# Reading substitutions in a nanobody against Clp

The target is the CRP-like protein Clp from Xanthomonadaceae.

Target sequence: MRNADNVNTSHTGGSKDSGSQPVDHRHQGNRILEAKQSGVIPDELLAQLAARGQTRAYAKNEQLIAEGEVSDTLFVLVAGQCKVFTQDERGRELVYNVLKPGELFGELLLDGGVRSASVRATTQVECILIDQALARSMIQSFPAFAELLIFKLIERVRHSTQLIRGLALTDVFARTVALLEREAVVEEGTRVIPAALTQQEIANRVGATREMINHVVGNLVADGFLVRDGRRRFSITRPLPRLG

Starting nanobody, numbered sequentially along the chain: EVQLVESGGGVVQPGGSLRLSCAASGFAFRYFAMYWYRQAAGIERELIASISNSGDTDYVDSVKGRFTISRDNSENTMYLQMNSLRAEDTGLYYCAKAKYPGAPPRNVLMSDIGVWGQGTLVTVSS

All structures and binding outcomes here are computed predictions, with no experimental measurement behind them.

## Trial 1: P101->K and M110->F

Do P101->K and M110->F, both in the binder's CDR3, damage the interface?

Prediction: Yes, binding likely suffers badly, so the starting design remains the parent, the best design so far.

Binder P101 rests on target G166, L169 and L243, while binder M110 lies along the target strand V95 to N97, hydrogen-bonding backbone to backbone with Y96. The variant has no reliable pose, and neither substitution can be blamed alone.

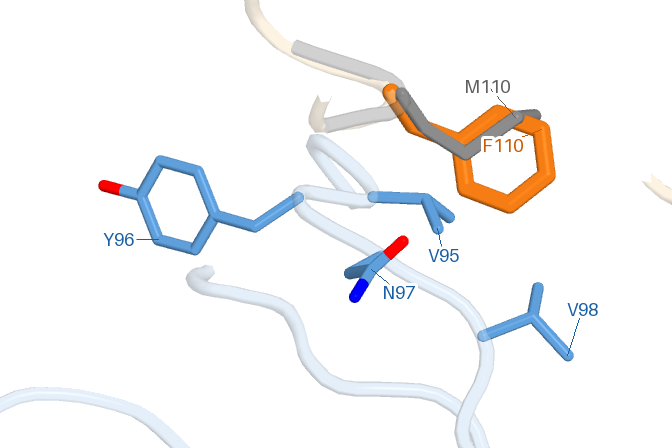
M110->F overlaid on the parent's pose, with the old side chain gray, the new one orange and target V95 to V98 blue. The close-ups each come from a single predicted structure, whose polar contacts are dashed; the text counts only contacts that most of the models share.

## Trial 2: D112->Y

Is the CDR3 variant D112->Y a stronger or weaker binder than the parent?

Prediction: Much weaker.

Binder D112 touches and hydrogen-bonds to H159 on a target helix. With tyrosine, the binder cannot be placed confidently. A bulky ring is probably a poor replacement for a carboxylate facing this histidine.

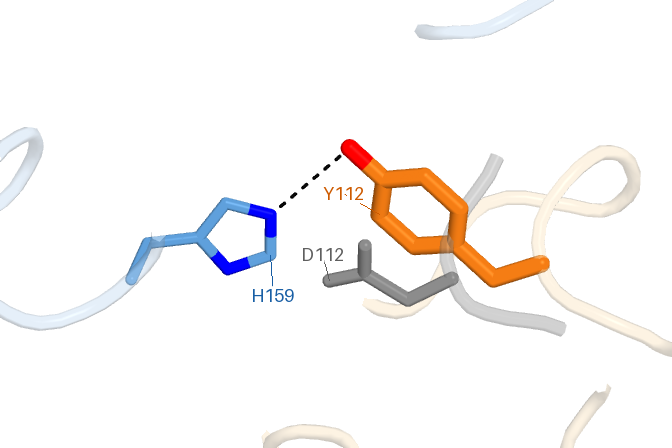
D112->Y beside target H159.

## Trial 3: M110->I and S111->W

Does combining M110->I with S111->W in CDR3 favour binding or disfavour it?

Prediction: It disfavours binding.

Both original residues form backbone hydrogen bonds with target Y96. A branched isoleucine or a large tryptophan might disturb this close approach of the main chains, but the variant's pose is too uncertain to tell.

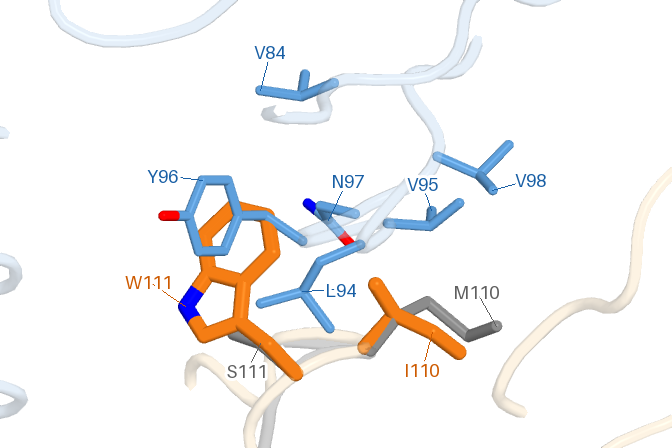
M110->I and S111->W overlaid on the parent's pose, near target V95, Y96 and N97.

## Trial 4: Y100->H

What consequence does Y100->H in CDR3 have for binding?

Prediction: Binding becomes far weaker.

Binder Y100 covers a nonpolar helical patch formed by target L163, G166 and L167. No dependable pose emerges with histidine, which may be too polar for this surface.

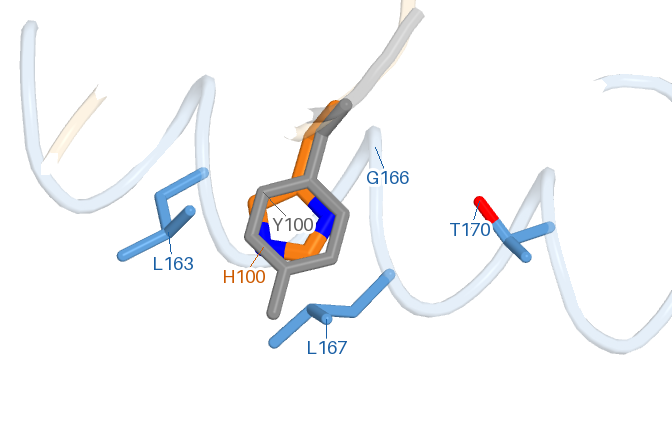
Y100->H with target L163, G166, L167 and T170.

## Trial 5: K97->Q

Does K97->Q, at the start of CDR3, harm the interface?

Prediction: Yes, binding likely suffers greatly.

Binder K97 only grazes target G244, and the variant has no trustworthy pose, so the contacts do not explain so large a loss. G244 ends the target chain, and a positive charge near its terminal carboxylate might matter.

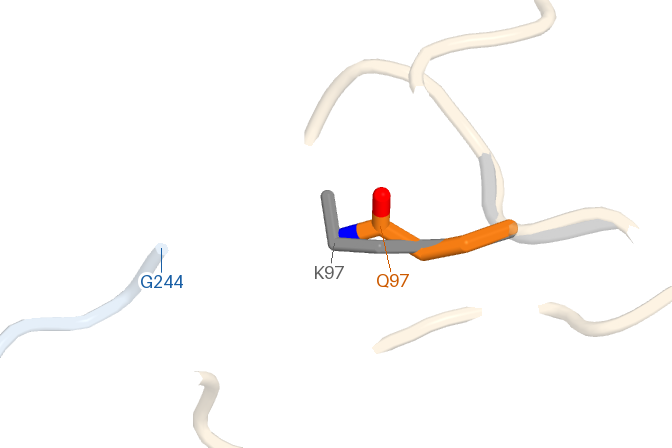
K97->Q overlaid on the parent's pose, near target G244.

## Trial 6: R30->K and N107->S

With R30->K in CDR1 and N107->S in CDR3, is the binder stronger or weaker than the parent?

Prediction: Weaker, so the starting design is still the parent.

Binder R30 lies against target N219 and forms a salt bridge with D223, while binder N107 hydrogen-bonds to target E155. The new contacts are uncertain. Lysine keeps the charge and serine stays polar, but both are shorter, so either may reach its partner less well.

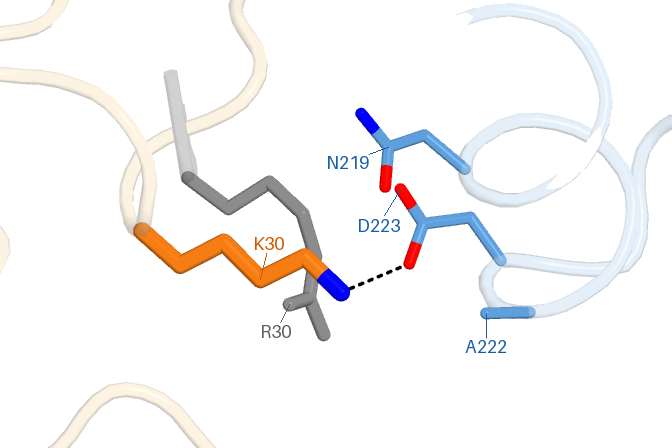
R30->K with target N219, A222 and D223.

## Trial 7: L109->W

Does L109->W in CDR3 favour binding or disfavour it?

Prediction: It favours binding, and this variant becomes the parent.

Binder L109 touches target N97 and H159. Tryptophan keeps both contacts and adds target Y96 and R156. Its broad ring plausibly fills the space between the target's strand and helix more fully than leucine does.

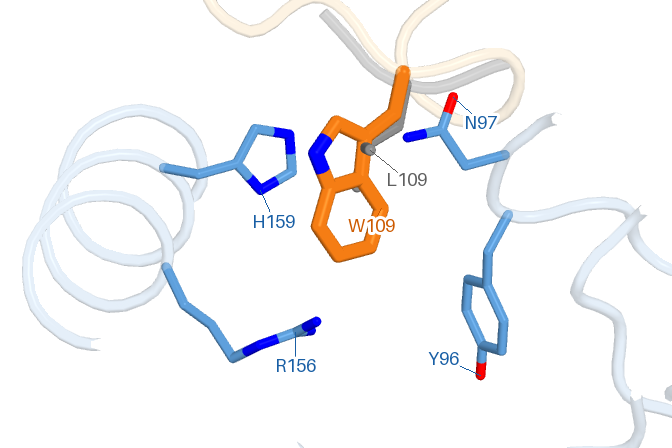
L109->W among target Y96, N97, R156 and H159.

## Trial 8: Y31->L and G102->L

What do Y31->L in CDR1 and G102->L in CDR3 do to binding?

Prediction: Binding becomes much stronger, and both substitutions join W109 in the parent.

Binder Y31 contacts target N219 and L243, whereas L31 contacts F173 and N219. Binder G102 only brushes target Q162, whereas L102 settles against L169 and H215. The pose also moves: binder F27 reaches target G244, binder R30 shifts its packing from target D223 to A222, and binder Y100 leaves target L163.

Giving position 102 a side chain probably buries more nonpolar surface, but the gain belongs to the pair.

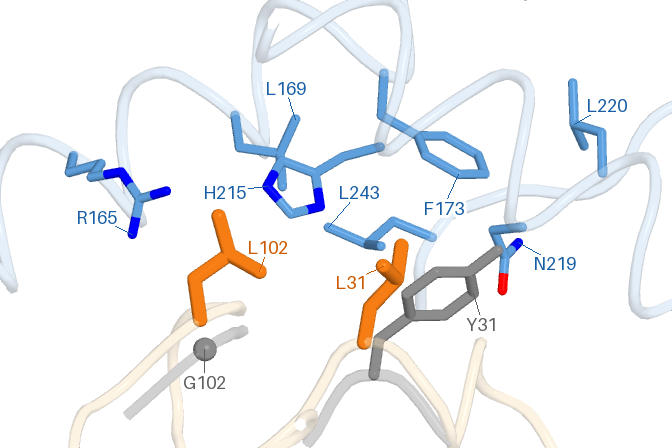
Y31->L and G102->L with target L169, F173, H215, N219 and L243.

## Trial 9: Y100->L and D112->E

Do the CDR3 substitutions Y100->L and D112->E damage the interface?

Prediction: No, they likely benefit binding, and both are carried forward.

Binder L100 keeps the tyrosine's contacts with target G166 and L167 and regains L163. Binder E112 preserves the aspartate's hydrogen bond to target H159 and also touches L163. Leucine may fit the helix better, and the longer acid may add packing, though their effects cannot be separated.

Nearby, target H159 gains contact with binder P104 and a hydrogen bond with the backbone of binder R106, while losing binder W109. Binder N107 and S111 give up hydrogen bonds to the backbones of target E155 and V95, respectively.

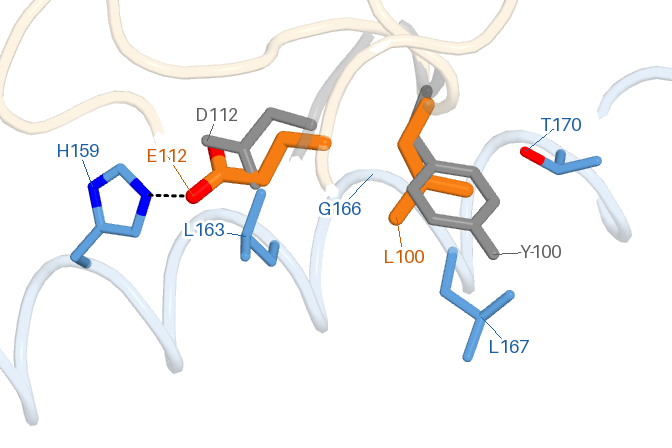
Y100->L and D112->E with target H159, L163, G166 and L167.

## Trial 10: L100->F and M110->V

Is the variant with L100->F and M110->V in CDR3 a stronger or weaker binder than the parent?

Prediction: Far weaker.

Binder L100 spans target L163, G166 and L167, but F100 retains only L167. Binder V110 meets target T86 and L94, replacing methionine's contact with V95 and backbone bond to Y96. As the pose shifts, the binder's framework residue E44 loses target V98 and T122, and binder W109 loses target N97. Either change in shape could be pulling the binder out of alignment with the strand.

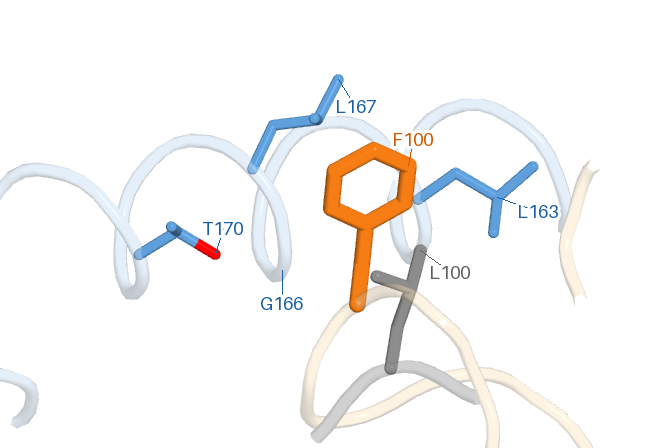
L100->F with target L163, G166, L167 and T170.

## Trial 11: L31->I and P104->L

Do L31->I in CDR1 and P104->L in CDR3 favour binding or disfavour it?

Prediction: They strongly disfavour it.

Binder L31 nestles against target F173, N219 and L243, and binder P104 against target H159 and Q162. The variant finds no convincing placement. Isoleucine branches closer to the backbone, and losing proline may loosen CDR3; either could be responsible.

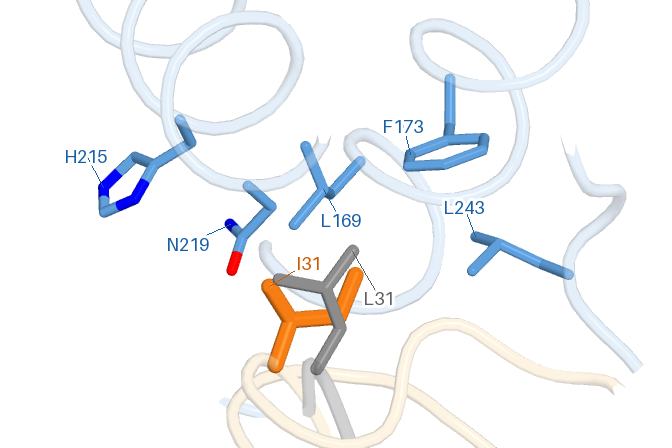
L31->I with target F173, N219 and L243.

## Trial 12: P101->A

How does P101->A in CDR3 affect binding?

Prediction: Binding becomes much weaker.

Binder P101 touches target G166, L169 and L243, while alanine keeps only L169. Binder F27 also loses target G244. The proline ring appears to fill space between the target's helix and tail, and may also hold the binder's loop in shape.

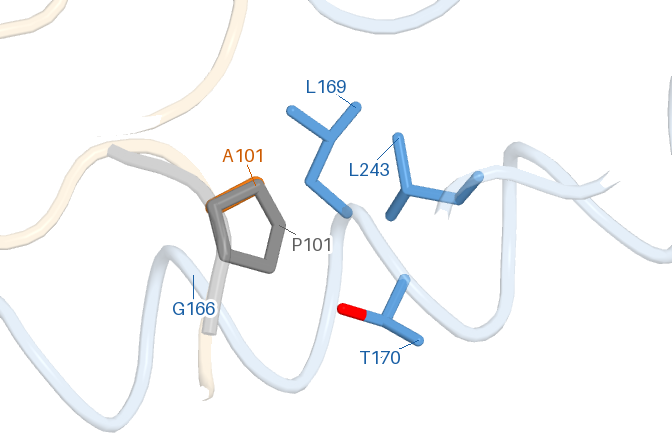
P101->A with target G166, L169, T170 and L243.

## Trial 13: R30->A and L31->K

Do R30->A and L31->K in CDR1 hurt the interface?

Prediction: Yes, binding likely suffers severely.

Alanine cannot make binder R30's salt bridge to target D223, and lysine brings a charge where binder L31 meets nonpolar target F173 and L243. Both are plausible costs, but the variant gives no reliable pose to check them against.

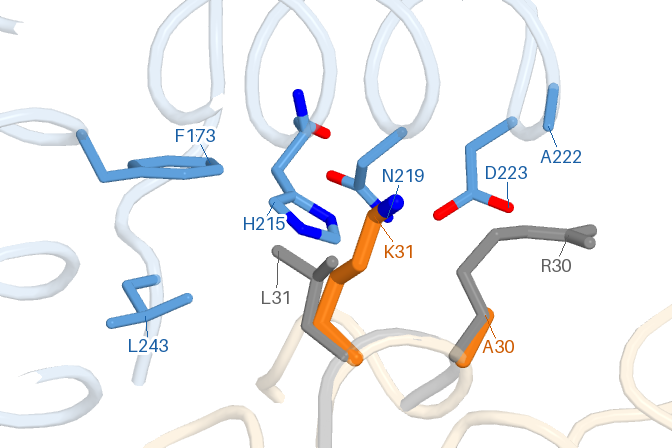
R30->A and L31->K overlaid on the parent's pose, near target F173, N219, D223 and L243.

## Trial 14: A28->I

Does A28->I in CDR1 make a stronger or weaker binder than the parent?

Prediction: A much weaker one.

Binder A28 touches target L243, and their backbones share a hydrogen bond. The variant's placement is uncertain, but such a close approach probably leaves too little room for isoleucine.

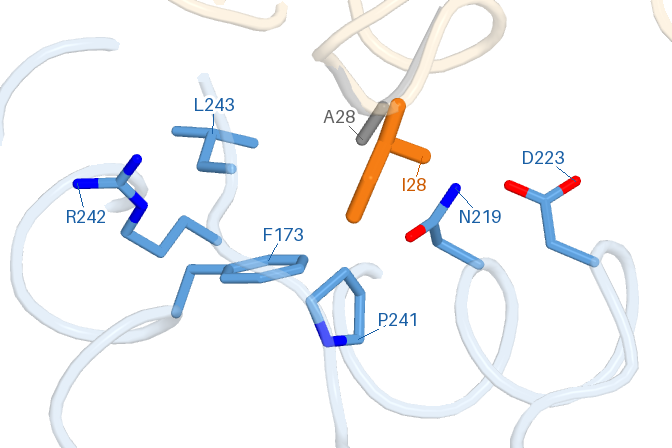
A28->I overlaid on the parent's pose, near target F173, P241, R242 and L243.

## Trial 15: R30->W

Does R30->W in CDR1 favour binding or disfavour it?

Prediction: It disfavours binding.

Tryptophan still touches target N219, but leaves A222 and replaces the salt bridge to D223 with packing and a hydrogen bond. Binder F27, L31 and L102 also lose target G244, N219 and H215, respectively. The neutral ring seems to sacrifice charge pairing while unsettling its neighbours.

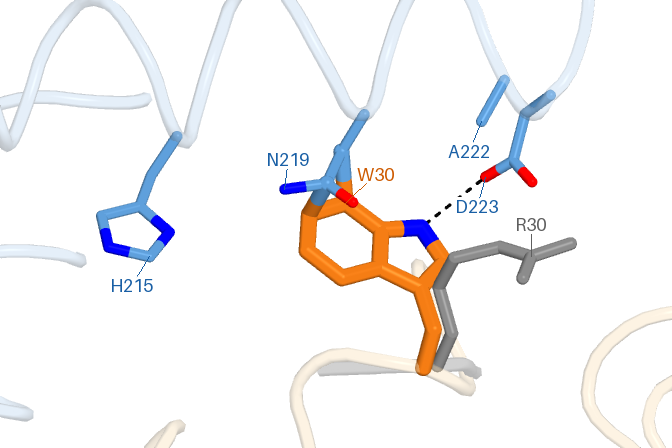
R30->W with target H215, N219, A222 and D223.

## Trial 16: N107->R and E112->Y

What consequence do N107->R and E112->Y in CDR3 have for binding?

Prediction: Binding becomes far weaker.

Binder N107 hydrogen-bonds to target E155, whereas arginine merely skims H159. Binder Y112 keeps target L163 but loses glutamate's hydrogen bond to H159. The pose moves, breaking the backbone bonds from binder R106 and S111 to target H159 and Y96, and separating binder E44 from target T122. The result echoes D112->Y, although arginine may share the blame.

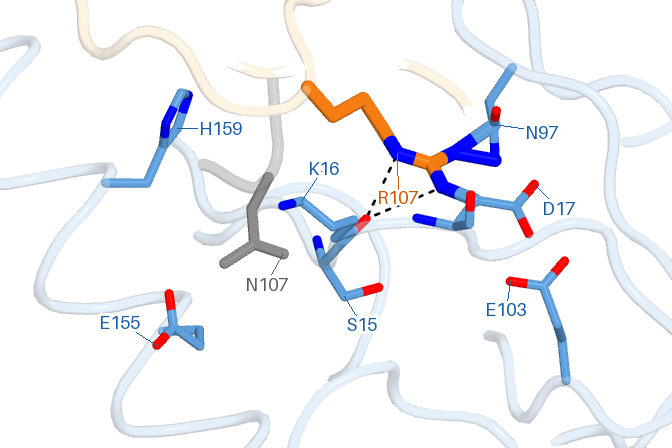
N107->R with target N97, E155 and H159.

## The resulting design

The design from trial 9 ranks best overall, carrying Y31->L, Y100->L, G102->L, L109->W and D112->E. It is predicted to bind far better than the start, with a confidently modelled interface.

Final sequence: EVQLVESGGGVVQPGGSLRLSCAASGFAFRLFAMYWYRQAAGIERELIASISNSGDTDYVDSVKGRFTISRDNSENTMYLQMNSLRAEDTGLYYCAKAKLPLAPPRNVWMSEIGVWGQGTLVTVSS

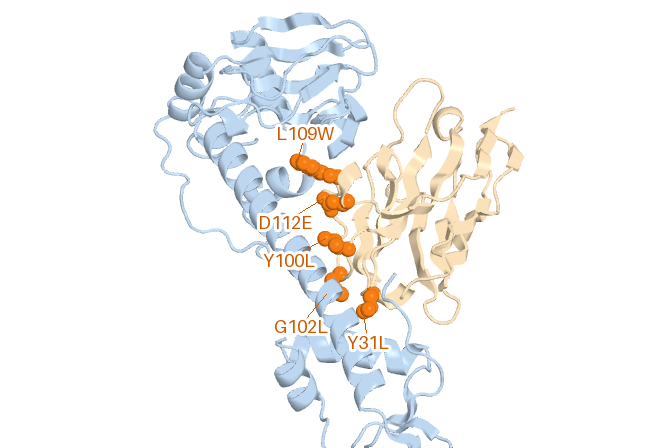
The whole final complex, with the target pale blue, the binder pale orange and the side chains that differ from the start as orange spheres.

## What Clp wants from a binder

The predictions favour well-fitted nonpolar side chains against the target's helices: binder L100 on L163 and L167, P101 and L102 around L169, and L31 on F173. These binder leucines arrive in paired substitutions, so their individual value is uncertain. Along the target strand around Y96, the predictions favour a broad aromatic at binder position 109, with M110 and S111 supplying backbone hydrogen bonds.

The preferred polar partners are binder R30 for target D223, an acid at binder position 112 for target H159 and, less certainly, binder N107 for target E155. At the target's tail, the predictions favour the binder's small A28 beside L243 and its K97, which hydrogen-bonds to the backbone of G244 in the final model.

The single substitutions argue against added bulk at binder position 28, tryptophan at 30, glutamine at 97, histidine at 100, alanine at 101 and tyrosine at 112. Every pair that replaces M110 is also predicted to weaken binding, so methionine is the safer choice there.